Binder variants against a flavin reductase family protein

The target is a flavin reductase family protein from Solirubrobacterales.

Target sequence: MTAENAHDTPLRPLEPSAFRDVIGHFASGVTVITTALDGALHGTTASAVSSLSLEPPMLLIAMNRSSATGQAVLRSGAFAVNILGEGDDELARRFAAKGDDKFDGVGVEIGDHGQPLLVDALAQLVCRVTQQVEAATHVVFFAAVHEATARPGAPLAYYRGKFGRLSFD

Starting binder sequence: SSEELEQDLAFIMQNLLRPIMRGLAAAWQRGEATPEVIEEYARRLDRLEEFLQELLEEALAAEEANQ

Folding the sequences together gives this model.
Amino acid sequence: MTAENAHDTPLRPLEPSAFRDVIGHFASGVTVITTALDGALHGTTASAVSSLSLEPPMLLIAMNRSSATGQAVLRSGAFAVNILGEGDDELARRFAAKGDDKFDGVGVEIGDHGQPLLVDALAQLVCRVTQQVEAATHVVFFAAVHEATARPGAPLAYYRGKFGRLSFD
Amino acid sequence: SSEELEQDLAFIMQNLLRPIMRGLAAAWQRGEATPEVIEEYARRLDRLEEFLQELLEEALAAEEANQ
Repeated sequence: MTAENAHDTPLRPLEPSAFRDVIGHFASGVTVITTALDGALHGTTASAVSSLSLEPPMLLIAMNRSSATGQAVLRSGAFAVNILGEGDDELARRFAAKGDDKFDGVGVEIGDHGQPLLVDALAQLVCRVTQQVEAATHVVFFAAVHEATARPGAPLAYYRGKFGRLSFD
Repeated sequence: SSEELEQDLAFIMQNLLRPIMRGLAAAWQRGEATPEVIEEYARRLDRLEEFLQELLEEALAAEEANQ
């Protein structure tokens, strides 16, 4: 039995402190939900996100039934949450807009489970839907978080019609 | 323009929907997120989004009248 079979190594559980650090950015930041379905990428900022649990790491999102991204998540069962950082204001506006060309010229990596990750985002959370509830004009998705990564930087804030950053002076 | 207003509404909506989502998450954490509770929170999301959509329509109508 050999070291070359690293593919058989059990995946390490997501560290609770790493998840907590990334989730803290939701409270003040702009987020983009992304998914892939049938070879097409979908994404939007028109959603609401909240943490559900640290251990196991879970979150929930709610998306209007009219959302093309939400419909894609219903079918794909997987999505990424991309927390935008300082300097991502054009990216934020792109994913808040309607249209079919949202991903043209956007840096994207495809994760092992098919979720598109926005490379320039401050943080990415790789999620799999564990339960969905269609209620009124929304779908509420409960999801397990399999990966959470972040880079150094400040979250993108939206306030009084402007994008900006938190300042501590 | 109507596209810019819709984009701004999306960011405003994220901020305003967040407390409703936190409330649902808190109910779930307490083991109280029954189907009935989830439906109630979804109706609160619907009412807020409907209100914001009405405001958007009013803003677009006012902008059109000024042209």

Every structure and effect described here is a computed prediction, not a measurement.

Consider changing the binder's aspartate 8 to phenylalanine, aspartate 46 to histidine and glutamate 49 to leucine. In the starting baseline, Asp8 pairs with target Arg93 and hydrogen-bonds to Tyr158, while the other two acids share hydrogen bonds to target Asn64, Thr137 and His138. Does this variant raise, lower or preserve binding? It lowers predicted binding sharply. No reliable pose emerges, plausibly because polar anchors vanish from both binder helices at once.

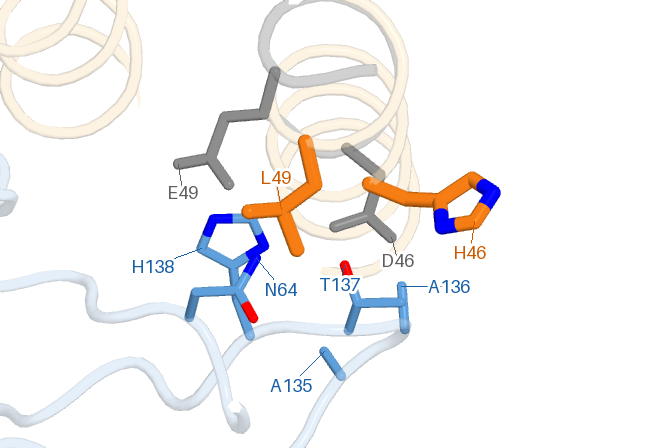
Aspartate 46 to histidine and glutamate 49 to leucine near target Asn64, Thr137 and His138, with old side chains gray, new ones orange and target residues blue. Each close-up shows one of several predicted models, with close polar atoms joined by dashes; the text counts only contacts that most of the models share.

Binder Phe11, on the first helix, nestles among target Val30, Thr45, Ala92, Arg93, Ala96, Tyr158 and Phe163. Does changing phenylalanine 11 to tyrosine help or hurt? It is predicted to hurt. The new ring's placement is uncertain, but this largely nonpolar pocket may offer an added hydroxyl neither room nor a partner.

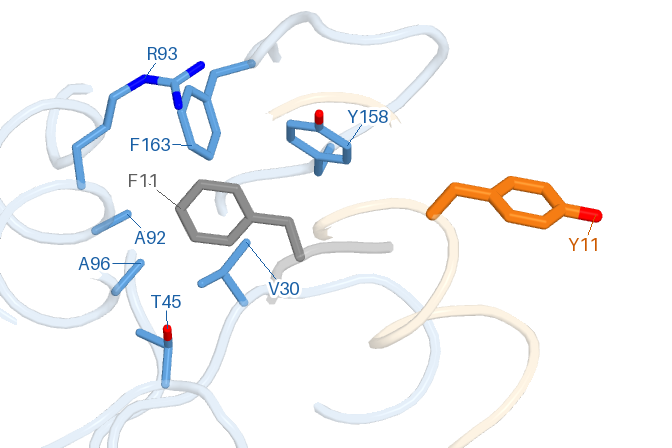
Phenylalanine 11 to tyrosine among target Val30, Thr45, Tyr158 and Phe163.

Binder Glu3 grazes target Ala97, Glu6 forms a salt bridge with target Lys98, and Glu39 rests on target Ala135. Does changing glutamate 3 to phenylalanine, glutamate 6 to arginine and glutamate 39 to lysine strengthen binding? No, modelled binding weakens. The new contacts are unresolved. Arginine might repel target Lys98, though any of the replacements could contribute.

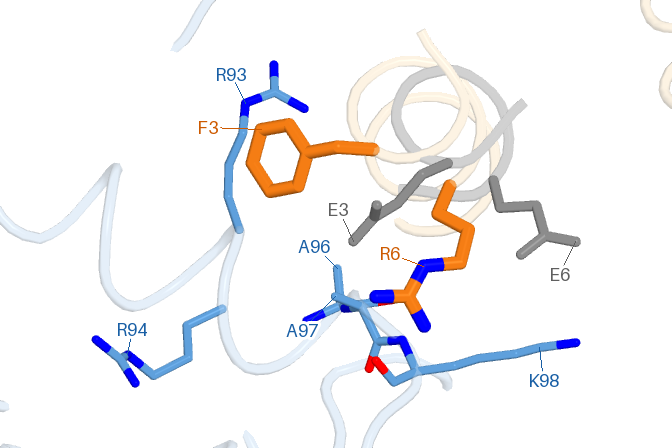
Glutamate 6 to arginine and glutamate 3 to phenylalanine near target Ala97 and Lys98.

Binder Asp8 holds target Arg93 and Tyr158, Leu45 leans on target His138, and Glu49 hydrogen-bonds to target Asn64 and His138. Is changing aspartate 8 to tyrosine, leucine 45 to serine and glutamate 49 to glutamine deleterious? Yes, severely so in the prediction. The binder has no dependable placement, perhaps because it gives up both a salt bridge and nonpolar packing.

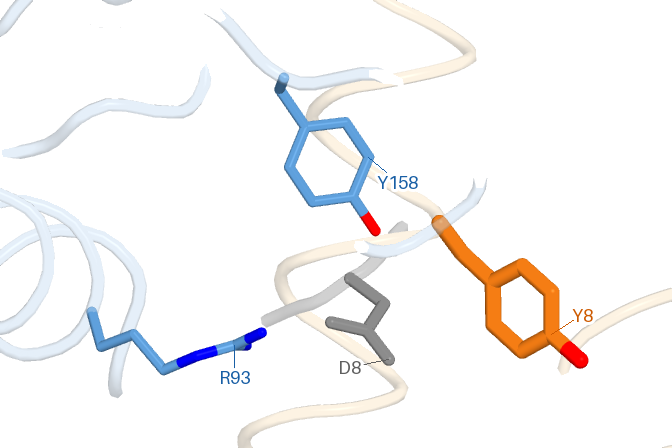
Aspartate 8 to tyrosine beside target Arg93 and Tyr158.

Binder Asn15 only brushes target Tyr158. Is changing asparagine 15 to glutamine neutral for binding? No, it is predicted to be beneficial, and this variant becomes the baseline. Gln15 lies against target Phe26, probably helped by its extra length. The binder also shifts: its Asp8 pairs with target Arg20, its Ile12 meets target Ile23 and its Leu24 meets target Phe142, while its Phe11 leaves target Ala92 and Ala96.

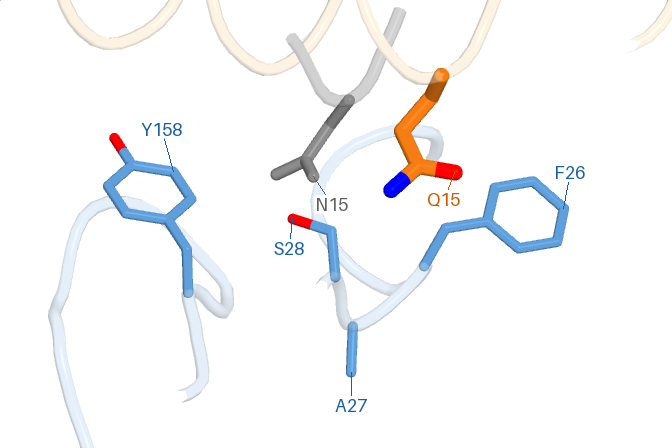
Asparagine 15 to glutamine near target Phe26 and Tyr158.

Binder Leu5 now touches target Arg20, Leu24 touches target Phe142, and Gln29 hydrogen-bonds to the backbone of target Leu52. How would you rate changing leucine 5 to isoleucine, leucine 24 to glycine and glutamine 29 to serine? Very harmful to predicted binding. No clear pose results. Glycine may loosen the helix and remove packing, and serine may be too short to reach the target backbone.

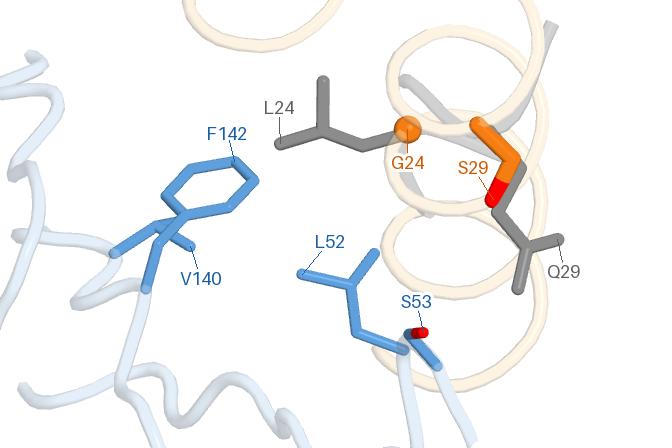
Glutamine 29 to serine and leucine 24 to glycine near target Leu52 and Phe142.

Consider changing leucine 16 to glycine, where the binder rests against target Ile23. Does it raise, lower or preserve binding? It lowers computed binding. The resulting arrangement is uncertain, but a lost hydrophobic contact and a more flexible first helix are both reasonable explanations.

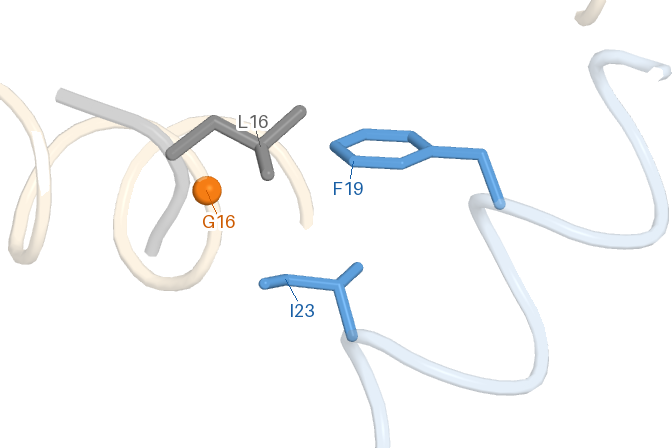
Leucine 16 to glycine near target Phe19 and Ile23.

Binder Ala25 sits against target Leu52. Does changing alanine 25 to isoleucine help or hurt? It hurts predicted binding greatly, leaving no trustworthy pose. The helix probably approaches the target too closely here to fit a branched side chain, even a hydrophobic one.

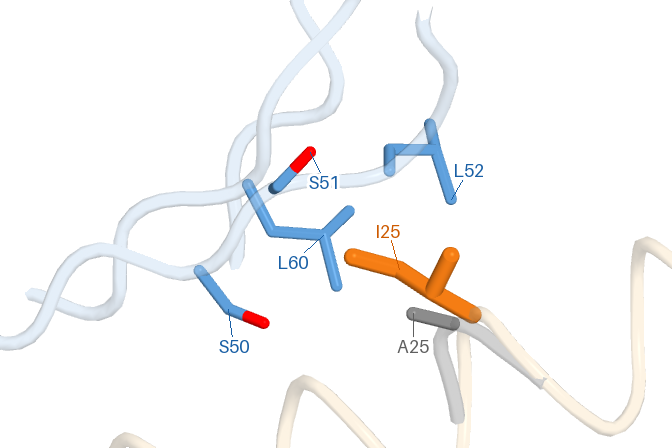
Alanine 25 to isoleucine near target Ser50, Leu52 and Leu60.

Binder Asp8 engages target Arg20 and Tyr158, Leu16 touches target Ile23, and Glu49 meets target Asn64, Thr137 and His138. Does changing aspartate 8 to alanine, leucine 16 to threonine and glutamate 49 to histidine give stronger binding than the baseline? No, modelled binding is far weaker. The new contacts cannot be assigned. Losing both acids is a suspect again, though neither is tested alone.

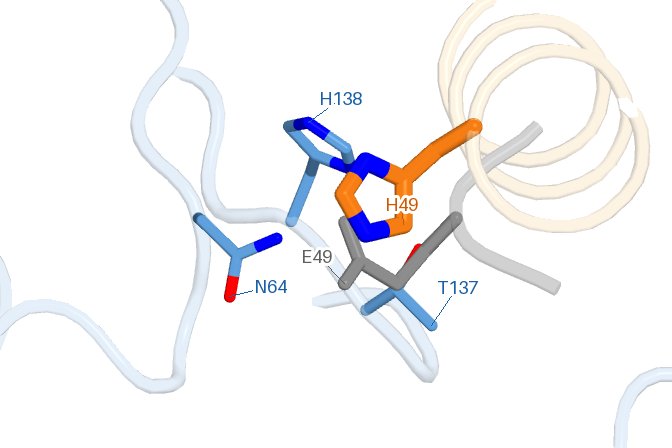
Glutamate 49 to histidine beside target Asn64, Thr137 and His138.

Binder Ala42, on the second helix, touches target Ala135. Is changing alanine 42 to glutamate deleterious? No, it is predicted to be advantageous, and it joins the baseline. Glu42 extends along target Val133, Glu134 and Ala135 without a salt bridge, so its reach may matter more than its charge. Binder Gln15 also gains a hydrogen bond to the backbone of target Phe26, and binder Leu17 reaches target Ala62 and His138.

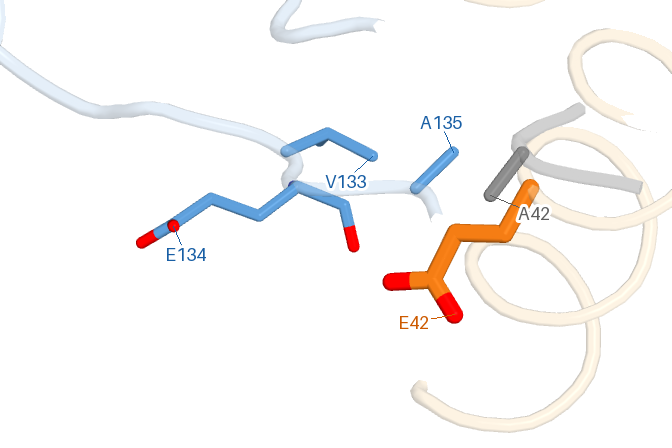
Alanine 42 to glutamate along target Val133, Glu134 and Ala135.

Binder Gln15 holds target Phe26, and Leu17 touches target Ala48, Ala62 and His138. Binder Trp28 covers target Leu52, Met58 and Phe142 and hydrogen-bonds to Gln131. Is changing glutamine 15 to alanine, leucine 17 to alanine and tryptophan 28 to tyrosine neutral? No, it is detrimental to computed binding. In a shifted pose, both alanines hardly reach the target, and Tyr28 keeps only target Leu52 and Phe142. Together, the smaller side chains probably cover too little surface.

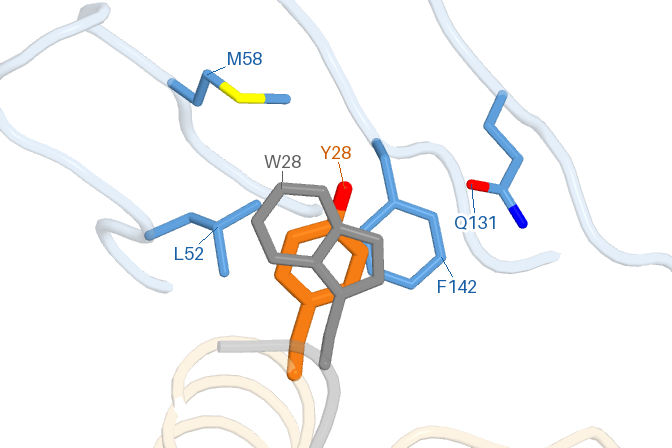
Tryptophan 28 to tyrosine near target Leu52, Met58, Gln131 and Phe142.

Binder Met13 skims target His138, Leu17 touches target Ala48, Ala62 and His138, and Glu42 lies along target Val133 to Ala135. How would you rate changing methionine 13 to tyrosine, leucine 17 to serine and glutamate 42 to alanine? Highly beneficial in the prediction, and all three enter the baseline, undoing the earlier replacement at 42. The pose shifts and Tyr13 settles on target Ser47 and Ala48, while Ser17 just grazes target Ala48 and Ala42 keeps target Ala135. Binder Glu4 and Gln7 gain contacts with target Arg93. The small serine may make room for the ring, but no single replacement can take the credit.

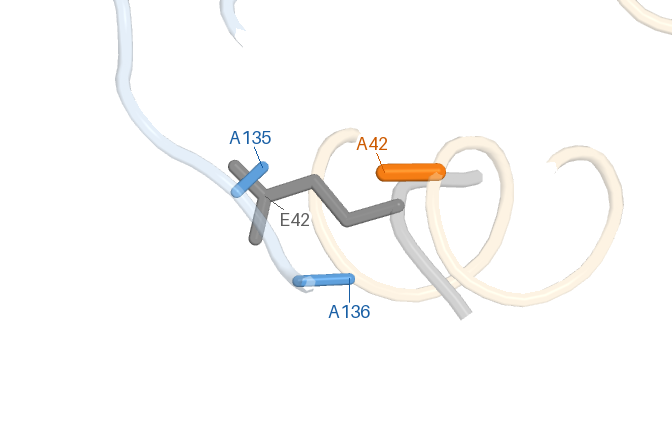
Glutamate 42 to alanine beside target Ala135 and Ala136.

Consider changing leucine 45 to aspartate, where the binder leans on target His138. Does it raise, lower or preserve binding? It lowers predicted binding steeply, and the pose becomes indeterminate. A short, charged side chain probably loses the packing and is costly to shield from water.

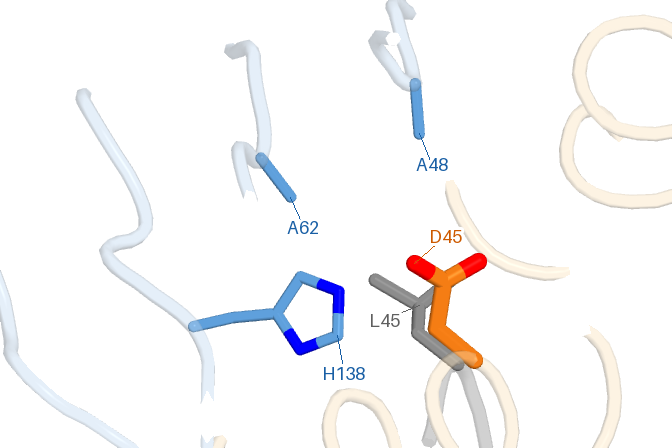
Leucine 45 to aspartate near target Ala48, Ala62 and His138.

Binder Ile12 now rests on target Tyr158. Does changing isoleucine 12 to threonine help or hurt? Neither, by the prediction, so the baseline stays. Thr12 hydrogen-bonds to target Arg20 and Tyr158, while binder Gln15 loses its bond to that tyrosine's backbone. Gains and losses here and elsewhere seem to cancel.

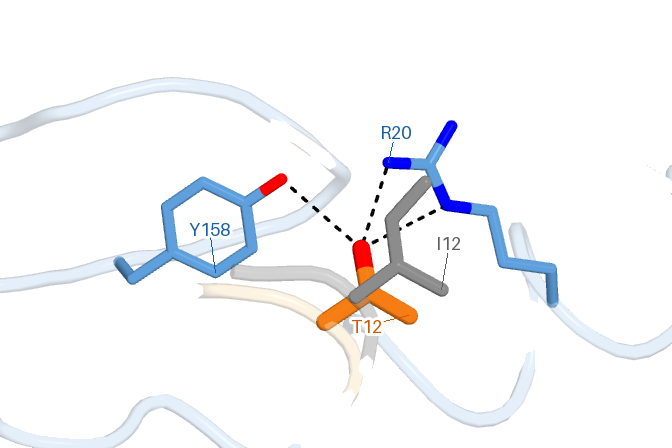
Isoleucine 12 to threonine beside target Arg20 and Tyr158.

Binder Gln7 hydrogen-bonds to target Arg93 and touches Ala96 and Ala97. Binder Ser17 grazes target Ala48, and Asp46 bonds to target Thr137 and His138. Does changing glutamine 7 to methionine, serine 17 to glutamate and aspartate 46 to threonine strengthen binding? No, modelled binding roughly matches the baseline, which is kept. Met7 lies against target Arg93, Ala96, Tyr158 and Phe163, Glu17 bonds to the backbone of target Ala48, and Thr46 still bonds to target Thr137. These contacts may offset losses such as binder Asp8's salt bridge to target Arg93.

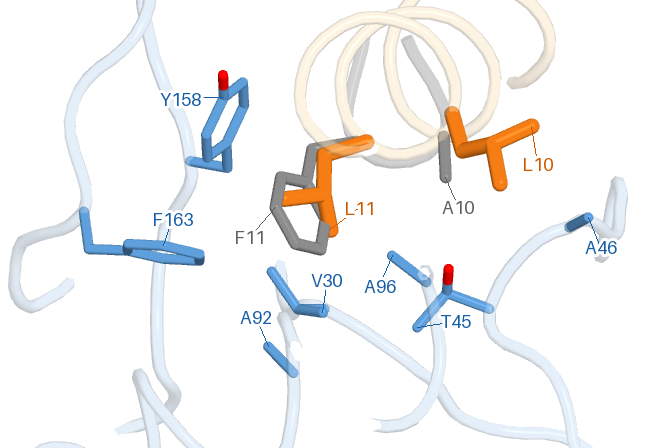
Alanine 10 to leucine and phenylalanine 11 to leucine near target Thr45, Ala46, Ala96, Tyr158 and Phe163.



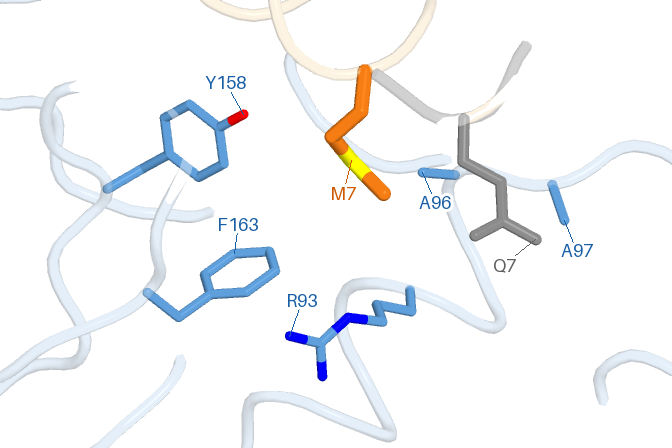
Glutamine 7 to methionine near target Arg93, Ala96, Tyr158 and Phe163.

In the same baseline, binder Ala10 touches target Thr45, Phe11 fills its pocket, and Asp46 bonds to target Thr137 and His138. Is changing alanine 10 to leucine, phenylalanine 11 to leucine and aspartate 46 to methionine, a variant tried just before the preceding one, deleterious? No, it is predicted to be about neutral, and the baseline stands. Leu11 keeps only target Thr45, Tyr158 and Phe163, and Met46 touches target Thr137 without hydrogen bonds. Leu10 reaches target Ala46 and Ala96, which may compensate.

Binder Gln14 hydrogen-bonds to the side chain of target Thr31 and the backbones of Thr31 and Thr45. Is changing glutamine 14 to serine neutral? Yes, about neutral as computed, and it is not carried forward. Ser14 bonds to the backbones of target Thr45 and Ser47, suggesting that a shorter polar group can do similar work.

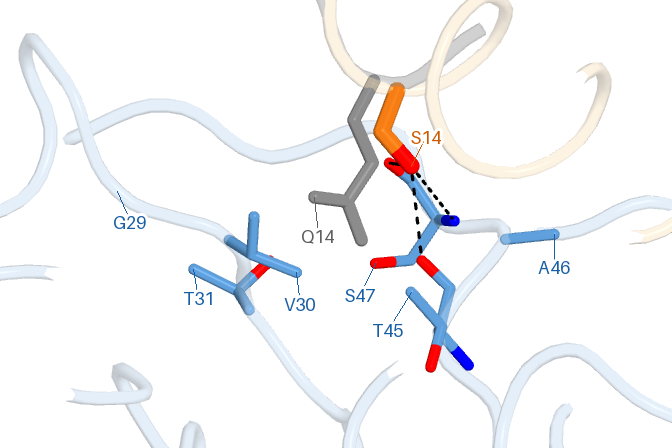
Glutamine 14 to serine near target Thr31, Thr45 and Ser47.

The best design overall differs from the start by methionine 13 to tyrosine, asparagine 15 to glutamine and leucine 17 to serine.

Its sequence: SSEELEQDLAFIYQQLSRPIMRGLAAAWQRGEATPEVIEEYARRLDRLEEFLQELLEEALAAEEANQ

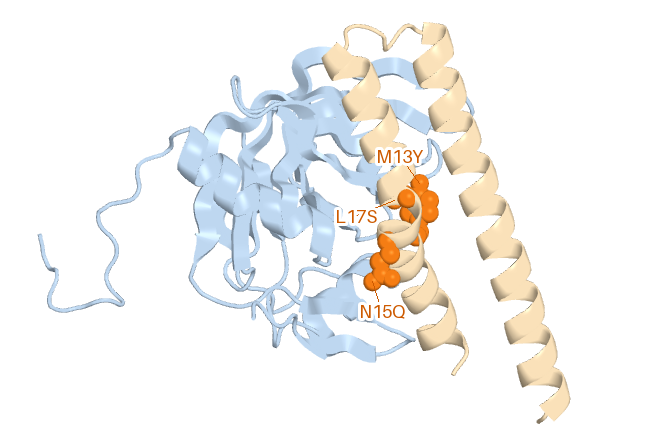
The final complex, with the target pale blue, the binder pale orange and side chains that differ from the start as orange spheres.

The predictions favor a binder whose first helix supplies closely fitted nonpolar side chains: Phe11 in the pocket by target Val30, Tyr158 and Phe163, Met21 against target Ala48 and Leu60, a small Ala25 against target Leu52, and Trp28 over target Met58 and Phe142. They also favor glutamine over asparagine at 15, and Tyr13 in combination with Ser17 and Ala42. Position 14 can reach the target backbone with either glutamine or serine, and position 12 accepts isoleucine or threonine.

On the second helix, the predictions favor a nonpolar Leu45 against target His138. Binder Asp8 and Glu49, which bond to target Arg93 and Asn64 respectively, appear worth keeping, although they are only ever replaced together and alongside other changes. Binder Asp46 seems more negotiable. The replacements to avoid for predicted binding are tyrosine at 11, glycine at 16 and, above all, a bulky isoleucine at 25 or a charged aspartate at 45.